The target is a DUF4440 domain-containing protein from Saccharothrix.

Target sequence: MIARTPEELPALFAEAFNEGDPSGLHEPGARPDELDGHLELRDRMTVVTRKVITRGDLALLIVDWSIGDVTGTATDVARRGPDGGWRYAIDNPSGVA

Starting minibinder: QSFLESLYLMMEVIKELLKSPKTDKKDKEVLKEVLKQSKKAYKLYKKYKRKGISKKEASKKIEEYYKAFNKKLDKILKKQ

This is the structural model for those sequences.
């Protein structure tokens, strides 16, 4: 699973999350501490992308997410790697940082 | 990557996006607000670490701060 645009990254992440294995969509070291707890909710993630601001190989994303009754707004940074794939470099599911 | 390193990287990315002439007025409004709140979070987290507040406690206090930020961000995005 590989995101070819920053705009498709949140939906692909939600798909991977819902299949129980969101690995591969974060840069090394970018996995948020909250992710294991969110997986333990054992409910579907849905996402609504509010904003994508892209410049070259960098993008800032603002994404509303829900997992059952648990909701939040993530403010994330994604980068395009050498393989052309976009991955989260910073994933802050509760907001900025 | 530590929480402070992530905040620093976030702020540097935002500054780079703000420098681009392709970044329109609506995008600048969003970027300036995110930068402002990132700076505040950075200062707060450093203050809590200096006071010896645990990582868990500091994260909880910053999470409450982010709830207010998300409300303001939502208002900005709804006006666009």

All structures and binding outcomes here are computer predictions, not measurements.

With the starting binder as the template, what do the replacements L31R/K55D do?

Result: Computed binding goes down sharply, and the template stays. Binder L31 in helix 2 rests against target I53, while K55 in helix 3 forms a salt bridge with target D33. The variant cannot be placed reliably, but burying a charge or bringing two acids together could each be costly.

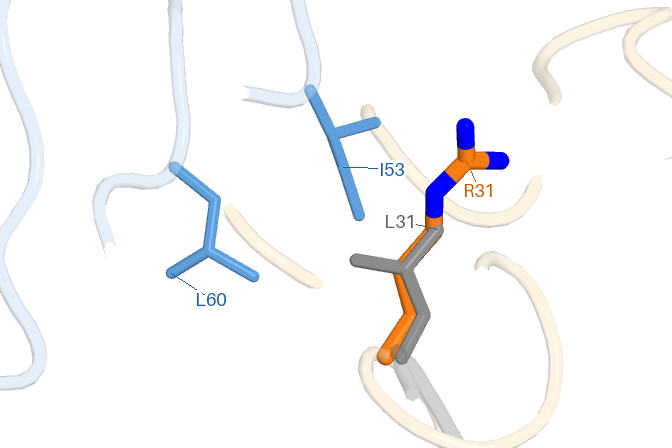
L31R near target I53 and L60, with the old side chain gray, the new one orange and target residues blue. Each close-up shows one of several predicted models, with close polar atoms joined by dashes; the description keeps to bonds found in a majority of the models.

How does D27W/L31Q/N70Q compare with the template?

Result: It ranks far worse. In helix 2, the binder trades D27's salt bridge with target K51 for tryptophan packing against target R50, K51 and I53. Q31 sets a polar group beside that isoleucine, and Q70 meets target T73 instead of hydrogen bonding to the S94 backbone. The new packing apparently cannot offset these changes.

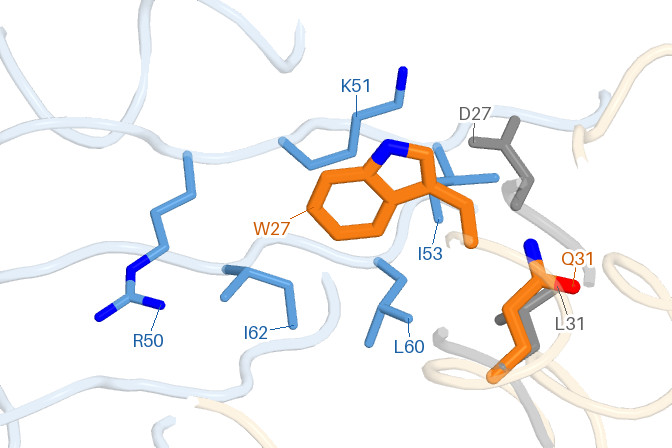
D27W/L31Q with target R50, K51, I53, L60 and I62.

What happens with S6W/S20N/Q37Y?

Result: This is a better predicted binder and becomes the template. In helix 1, the small S6 only grazes target I90, whereas W6 lies against both I90 and N92. In helix 2, Y37 gains a hydrogen bond to the target's G95 backbone. Loop residue N20 loses serine's hydrogen bond to target R55, but binder T23 and the K22 backbone now bond to it. The aromatics' greater reach may help, though no single replacement can take the credit.

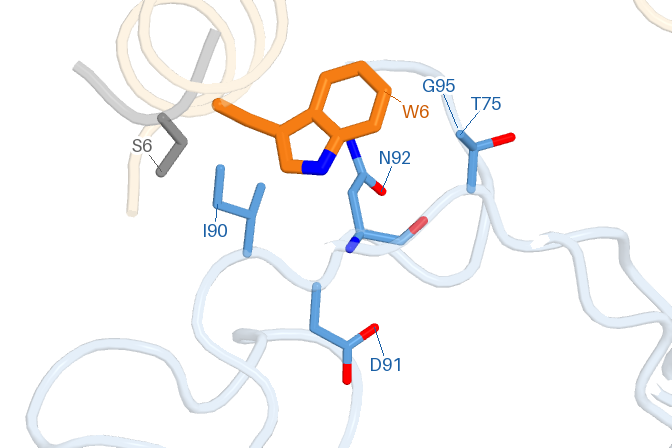
S6W with target T75, I90, D91, N92 and G95.

On this template, how does K22L/D74E/Q80E fare?

Result: It is predicted to bind much more weakly and is dropped. L22 keeps the backbone hydrogen bond to target R55. In helix 3, E74 loses aspartate's salt bridge with target R50 despite having the same charge, which suggests that length matters too. At the binder's tip, E80 gives up glutamine's hydrogen bond to target K51.

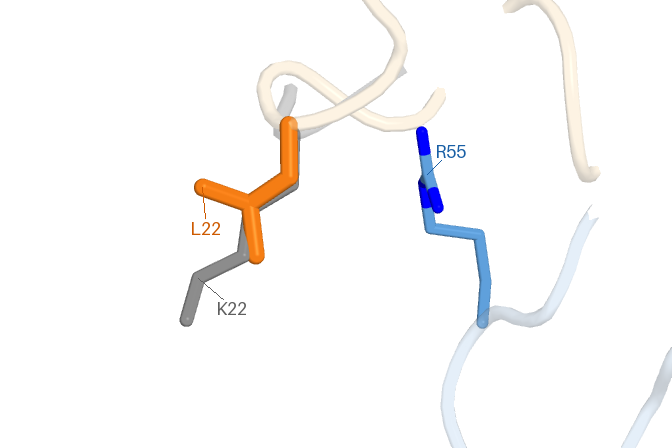
K22L beside target R55.

What comes of Q1T/D27N?

Result: The design ranks far worse, with no dependable bound structure. In the template, Q1 hydrogen bonds to the target's A89 backbone, and D27 forms salt bridges with target K51 and R55. Asparagine keeps aspartate's shape but not its charge, a plausible cause, although Q1T may contribute.

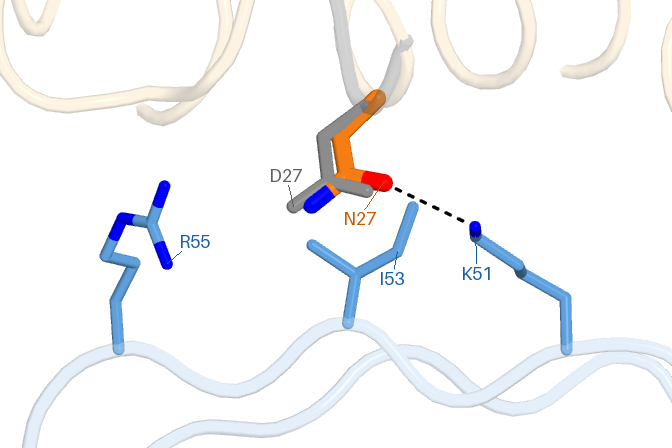
D27N with target K51, I53 and R55.

Where does W6R/V13A/I14V, all in helix 1, rank?

Result: Computed binding is about unchanged, so the template stays. R6 still lies against target I90 and exchanges the N92 contact for a salt bridge with target E34. A13 touches target L58 and V77, while position 14 still only skims target L60. Binder Y37 loses its hydrogen bond, so gains and losses may cancel.

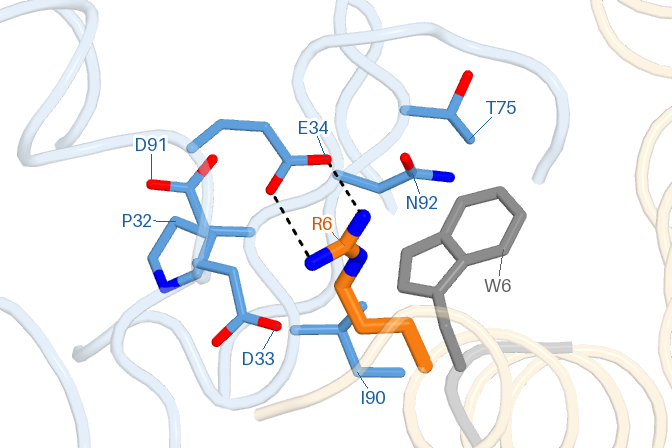
W6R with target P32, D33, E34, T75, I90, D91 and N92.

What is the effect of M10L/Y37W?

Result: Computed binding goes down. The flexible M10 of helix 1 fits against target strand residues T75 and V77, while branched leucine makes only glancing contacts. W37 lacks tyrosine's hydroxyl and loses the hydrogen bond to target G95. Either loss could explain why these conservative replacements are a poorer fit.

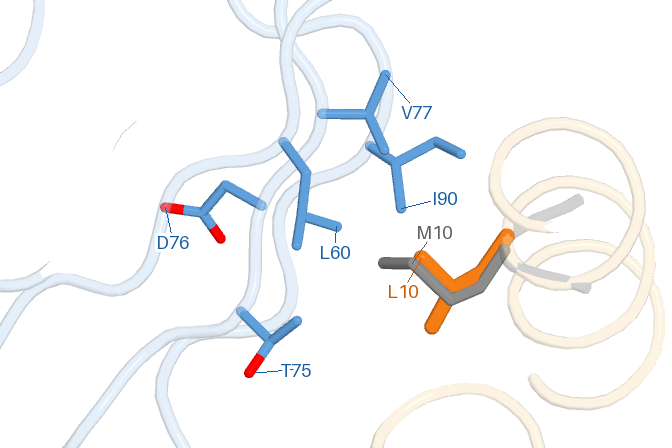
M10L with target L60, T75, D76, V77 and I90.

How does the binder respond to L17I/Q80E?

Result: It becomes a far poorer predicted binder. I17, like leucine, leans on target R55, but the binder's K22 backbone no longer bonds to that arginine. E80 again makes no lasting contact. An acid might seem a natural partner for target K51, yet opposite charges do not guarantee a salt bridge.

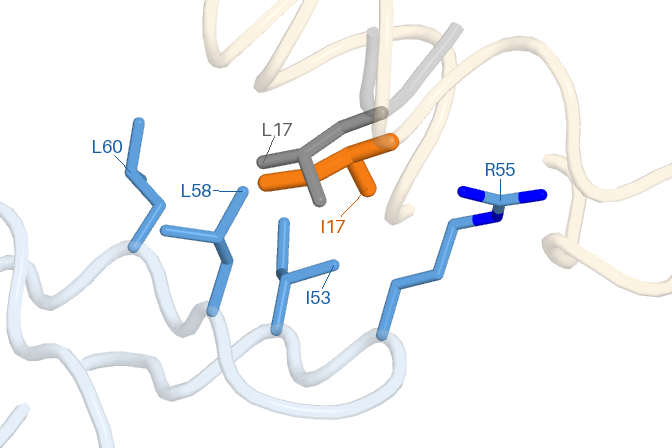
L17I with target I53, R55, L58 and L60.

What about D27A/V34I/F69I?

Result: Computed binding falls steeply, and the binder's placement is uncertain. Alanine cannot make D27's salt bridges with target K51 and R55, which is the likeliest explanation. Binder V34 and F69 both sit by target T75 in the template, so reshaping them may also matter.

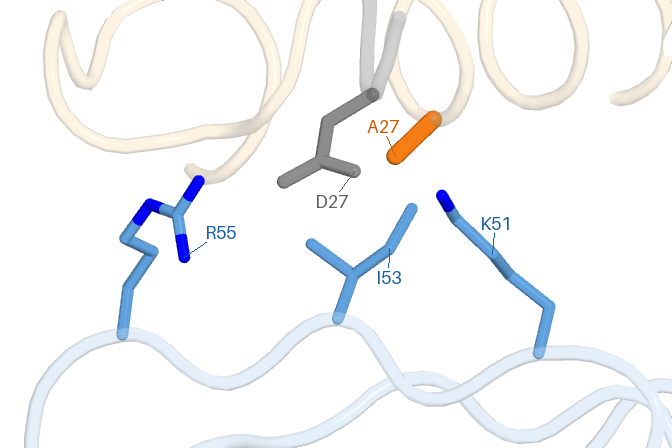
D27A laid onto the template's pose, with target K51, I53 and R55.

Which way does Q1M/F3V/I62L move the prediction?

Result: The design ranks worse. In helix 1, the ring of F3 covers target V96 and A97, while the smaller valine reaches only A97. M1 loses the hydrogen bond to target A89, and binder L62 keeps isoleucine's contact with target V96. Reduced coverage of the target's nonpolar tail is a reasonable suspect.

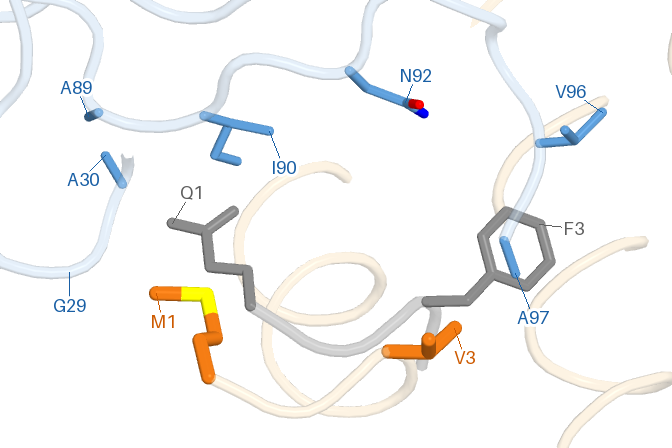
Q1M/F3V with target G29, A30, A89, I90, N92, V96 and A97.

What does F3L/D27Y do?

Result: It is predicted to bind far more weakly. No trustworthy complex emerges, so only the old contacts offer clues. Tyrosine puts a bulky neutral ring where an acid pairs with target K51 and R55, and leucine removes the ring that covers target V96 and A97.

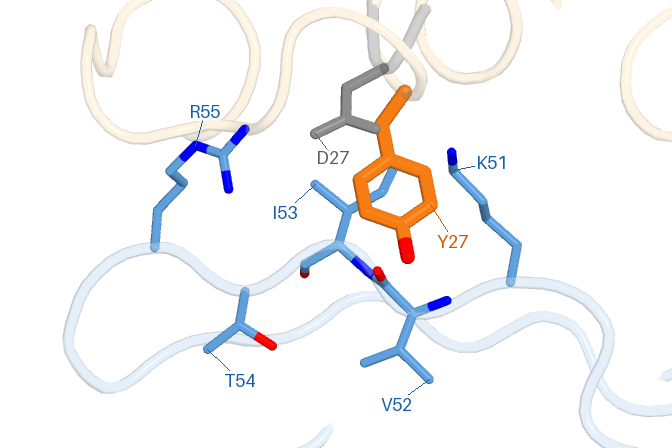
D27Y laid onto the template's pose, with target K51, V52, I53, T54 and R55.

How does Q1Y/Y66I perform?

Result: This is a poorer predicted binder. Y66 in helix 3 lies along target S94, G95 and V96 and hydrogen bonds to the backbone of T73 and S94. Isoleucine, shorter and without a hydroxyl, only brushes the target's tail, which probably contributes to the decline. Binder Y1 finds no stable partner.

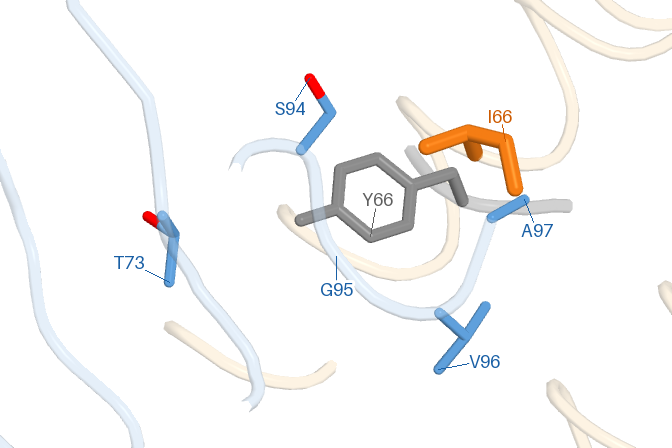
Y66I with target T73, S94, G95, V96 and A97.

What follows from V13L/V34T/Y66H?

Result: The design ranks much worse. L13 loses valine's contact with target V77, and the more polar T34 hardly reaches target T75. H66 keeps the hydrogen bond to target S94 but not to T73. The binder also shifts, making it hard to blame any one replacement.

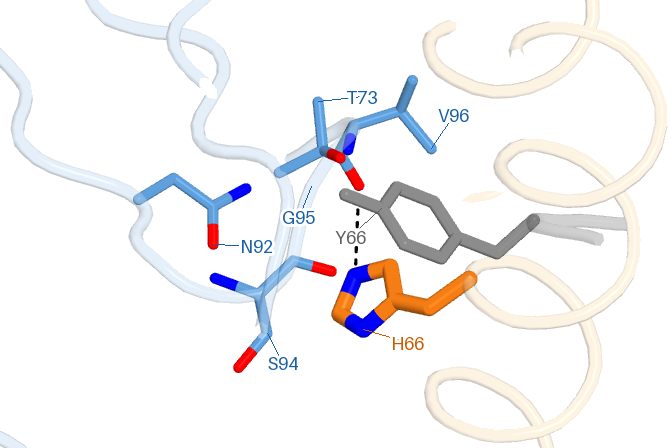
Y66H with target T73, N92, S94, G95 and V96.

How does W6L/M10F/Q80Y measure up?

Result: Computed binding drops. F10 spreads over target L60, T75, V77, I90 and P93, but the binder moves and its F3 leaves target V96 and A97. L6 makes only faint contacts, and Y80 loses the hydrogen bond to target K51. Broader packing at one position does not seem to repay the losses elsewhere.

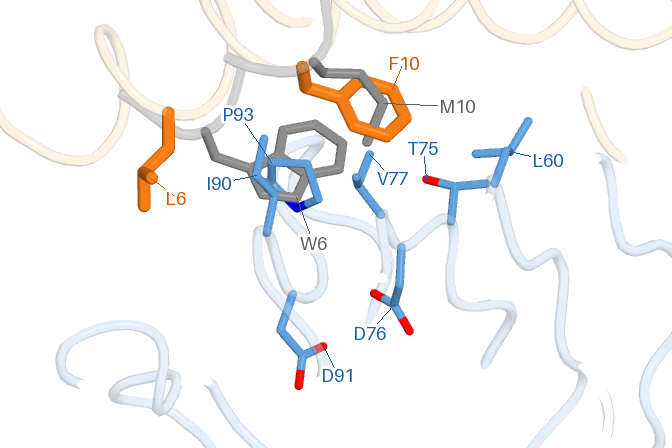
W6L/M10F with target L60, T75, D76, V77, I90, D91 and P93.

What changes with F3D/W6Q/E16V?

Result: The design is predicted to bind more weakly. Charged D3 abandons target V96 and A97, and Q6 only skims the target surface around I90 and N92. Position 16 stays at the fringe, near target L58. The loss of aromatic packing probably accounts for the outcome.

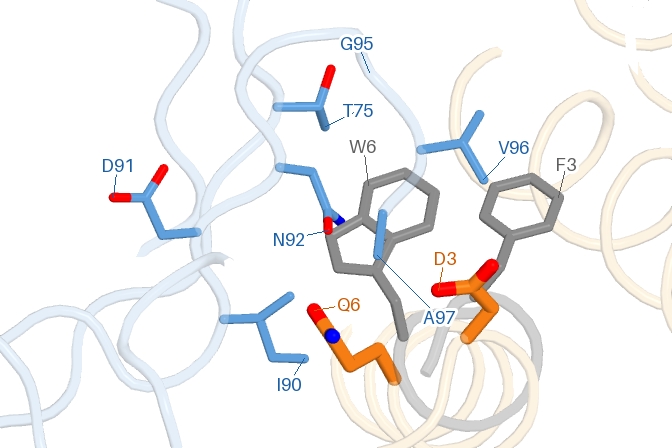
F3D/W6Q with target T75, I90, D91, N92, G95, V96 and A97.

How does Q1M/L9Q fare?

Result: Computed binding goes up, and this design becomes the template. M1 gives up the hydrogen bond to target A89 and lightly touches G29 and A89. Binder Q9 rests on target I90, as leucine does. These contacts do not explain the gain.

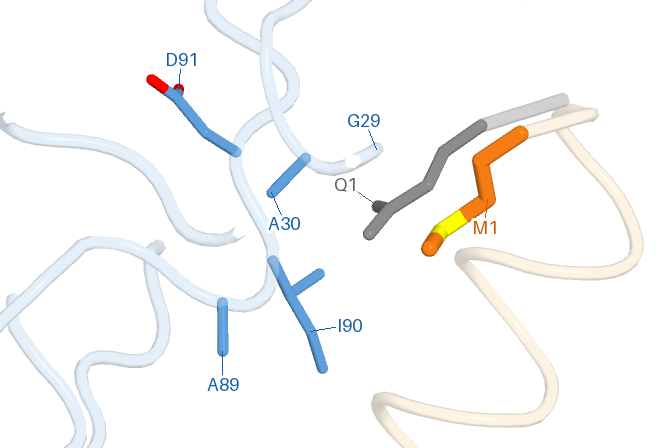
Q1M with target G29, A30, A89, I90 and D91.

What does I14W/V30W do to this template?

Result: It makes a far poorer predicted binder and is not kept. In the template, I14 grazes target L60 and V30 sits on target I53. With the tryptophans the binder shifts: W14 meets target A97, W30 meets target K51, I62 and V96, and binder F3 and M10 lose contacts. The rings are probably too large for the original arrangement.

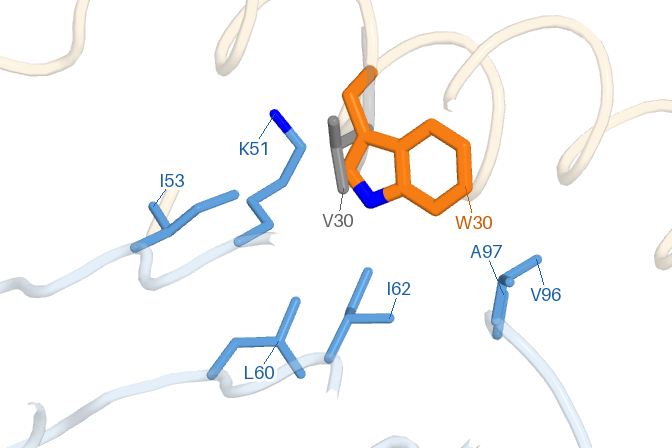
V30W with target K51, I53, L60, I62, V96 and A97.

The best design overall carries Q1M/S6W/L9Q/S20N/Q37Y. It ranks far better than the starting binder, and its interface is predicted with confidence.

Final sequence: MSFLEWLYQMMEVIKELLKNPKTDKKDKEVLKEVLKYSKKAYKLYKKYKRKGISKKEASKKIEEYYKAFNKKLDKILKKQ

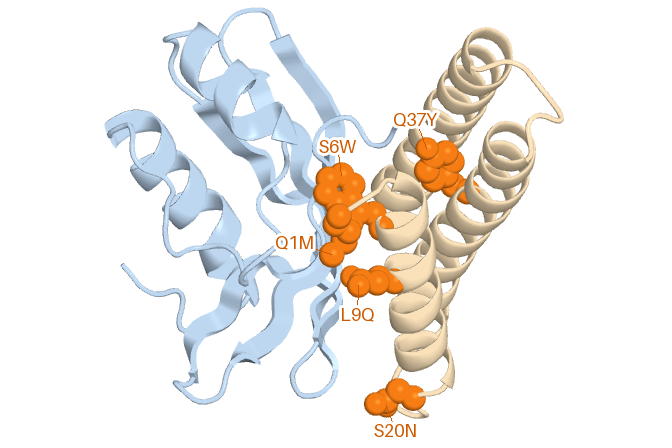
The whole final complex, with the target pale blue, the binder pale orange and side chains that differ from the start as orange spheres.

The predictions favor a binder that complements the target's basic strand residues. That means aspartate at binder position 27 for target K51 and R55, aspartate at 74 for target R50, glutamine at 80 for target K51, and a loop at 22 and 23 that hydrogen bonds to target R55. Every design that replaces D27 ranks far worse, although each also carries other replacements.

Across the strands, the favored side chains are nonpolar and moderate in size: binder M10, V13 and V34 over target T75 and V77, V30 and L31 on target I53, and L73 and L77 on target I62. Around the target's tail, aromatics are preferred, with binder F3 on target V96 and A97, and Y37 and Y66 hydrogen bonding to the target backbone. Position 6 appears to suit a long side chain, tryptophan or possibly arginine, and position 9 accepts glutamine.

The predictions argue against neutralizing binder position 27, putting polar groups at 31, crowding 10, 14 or 30 with large rings, and giving up F3, Y66 or Q80.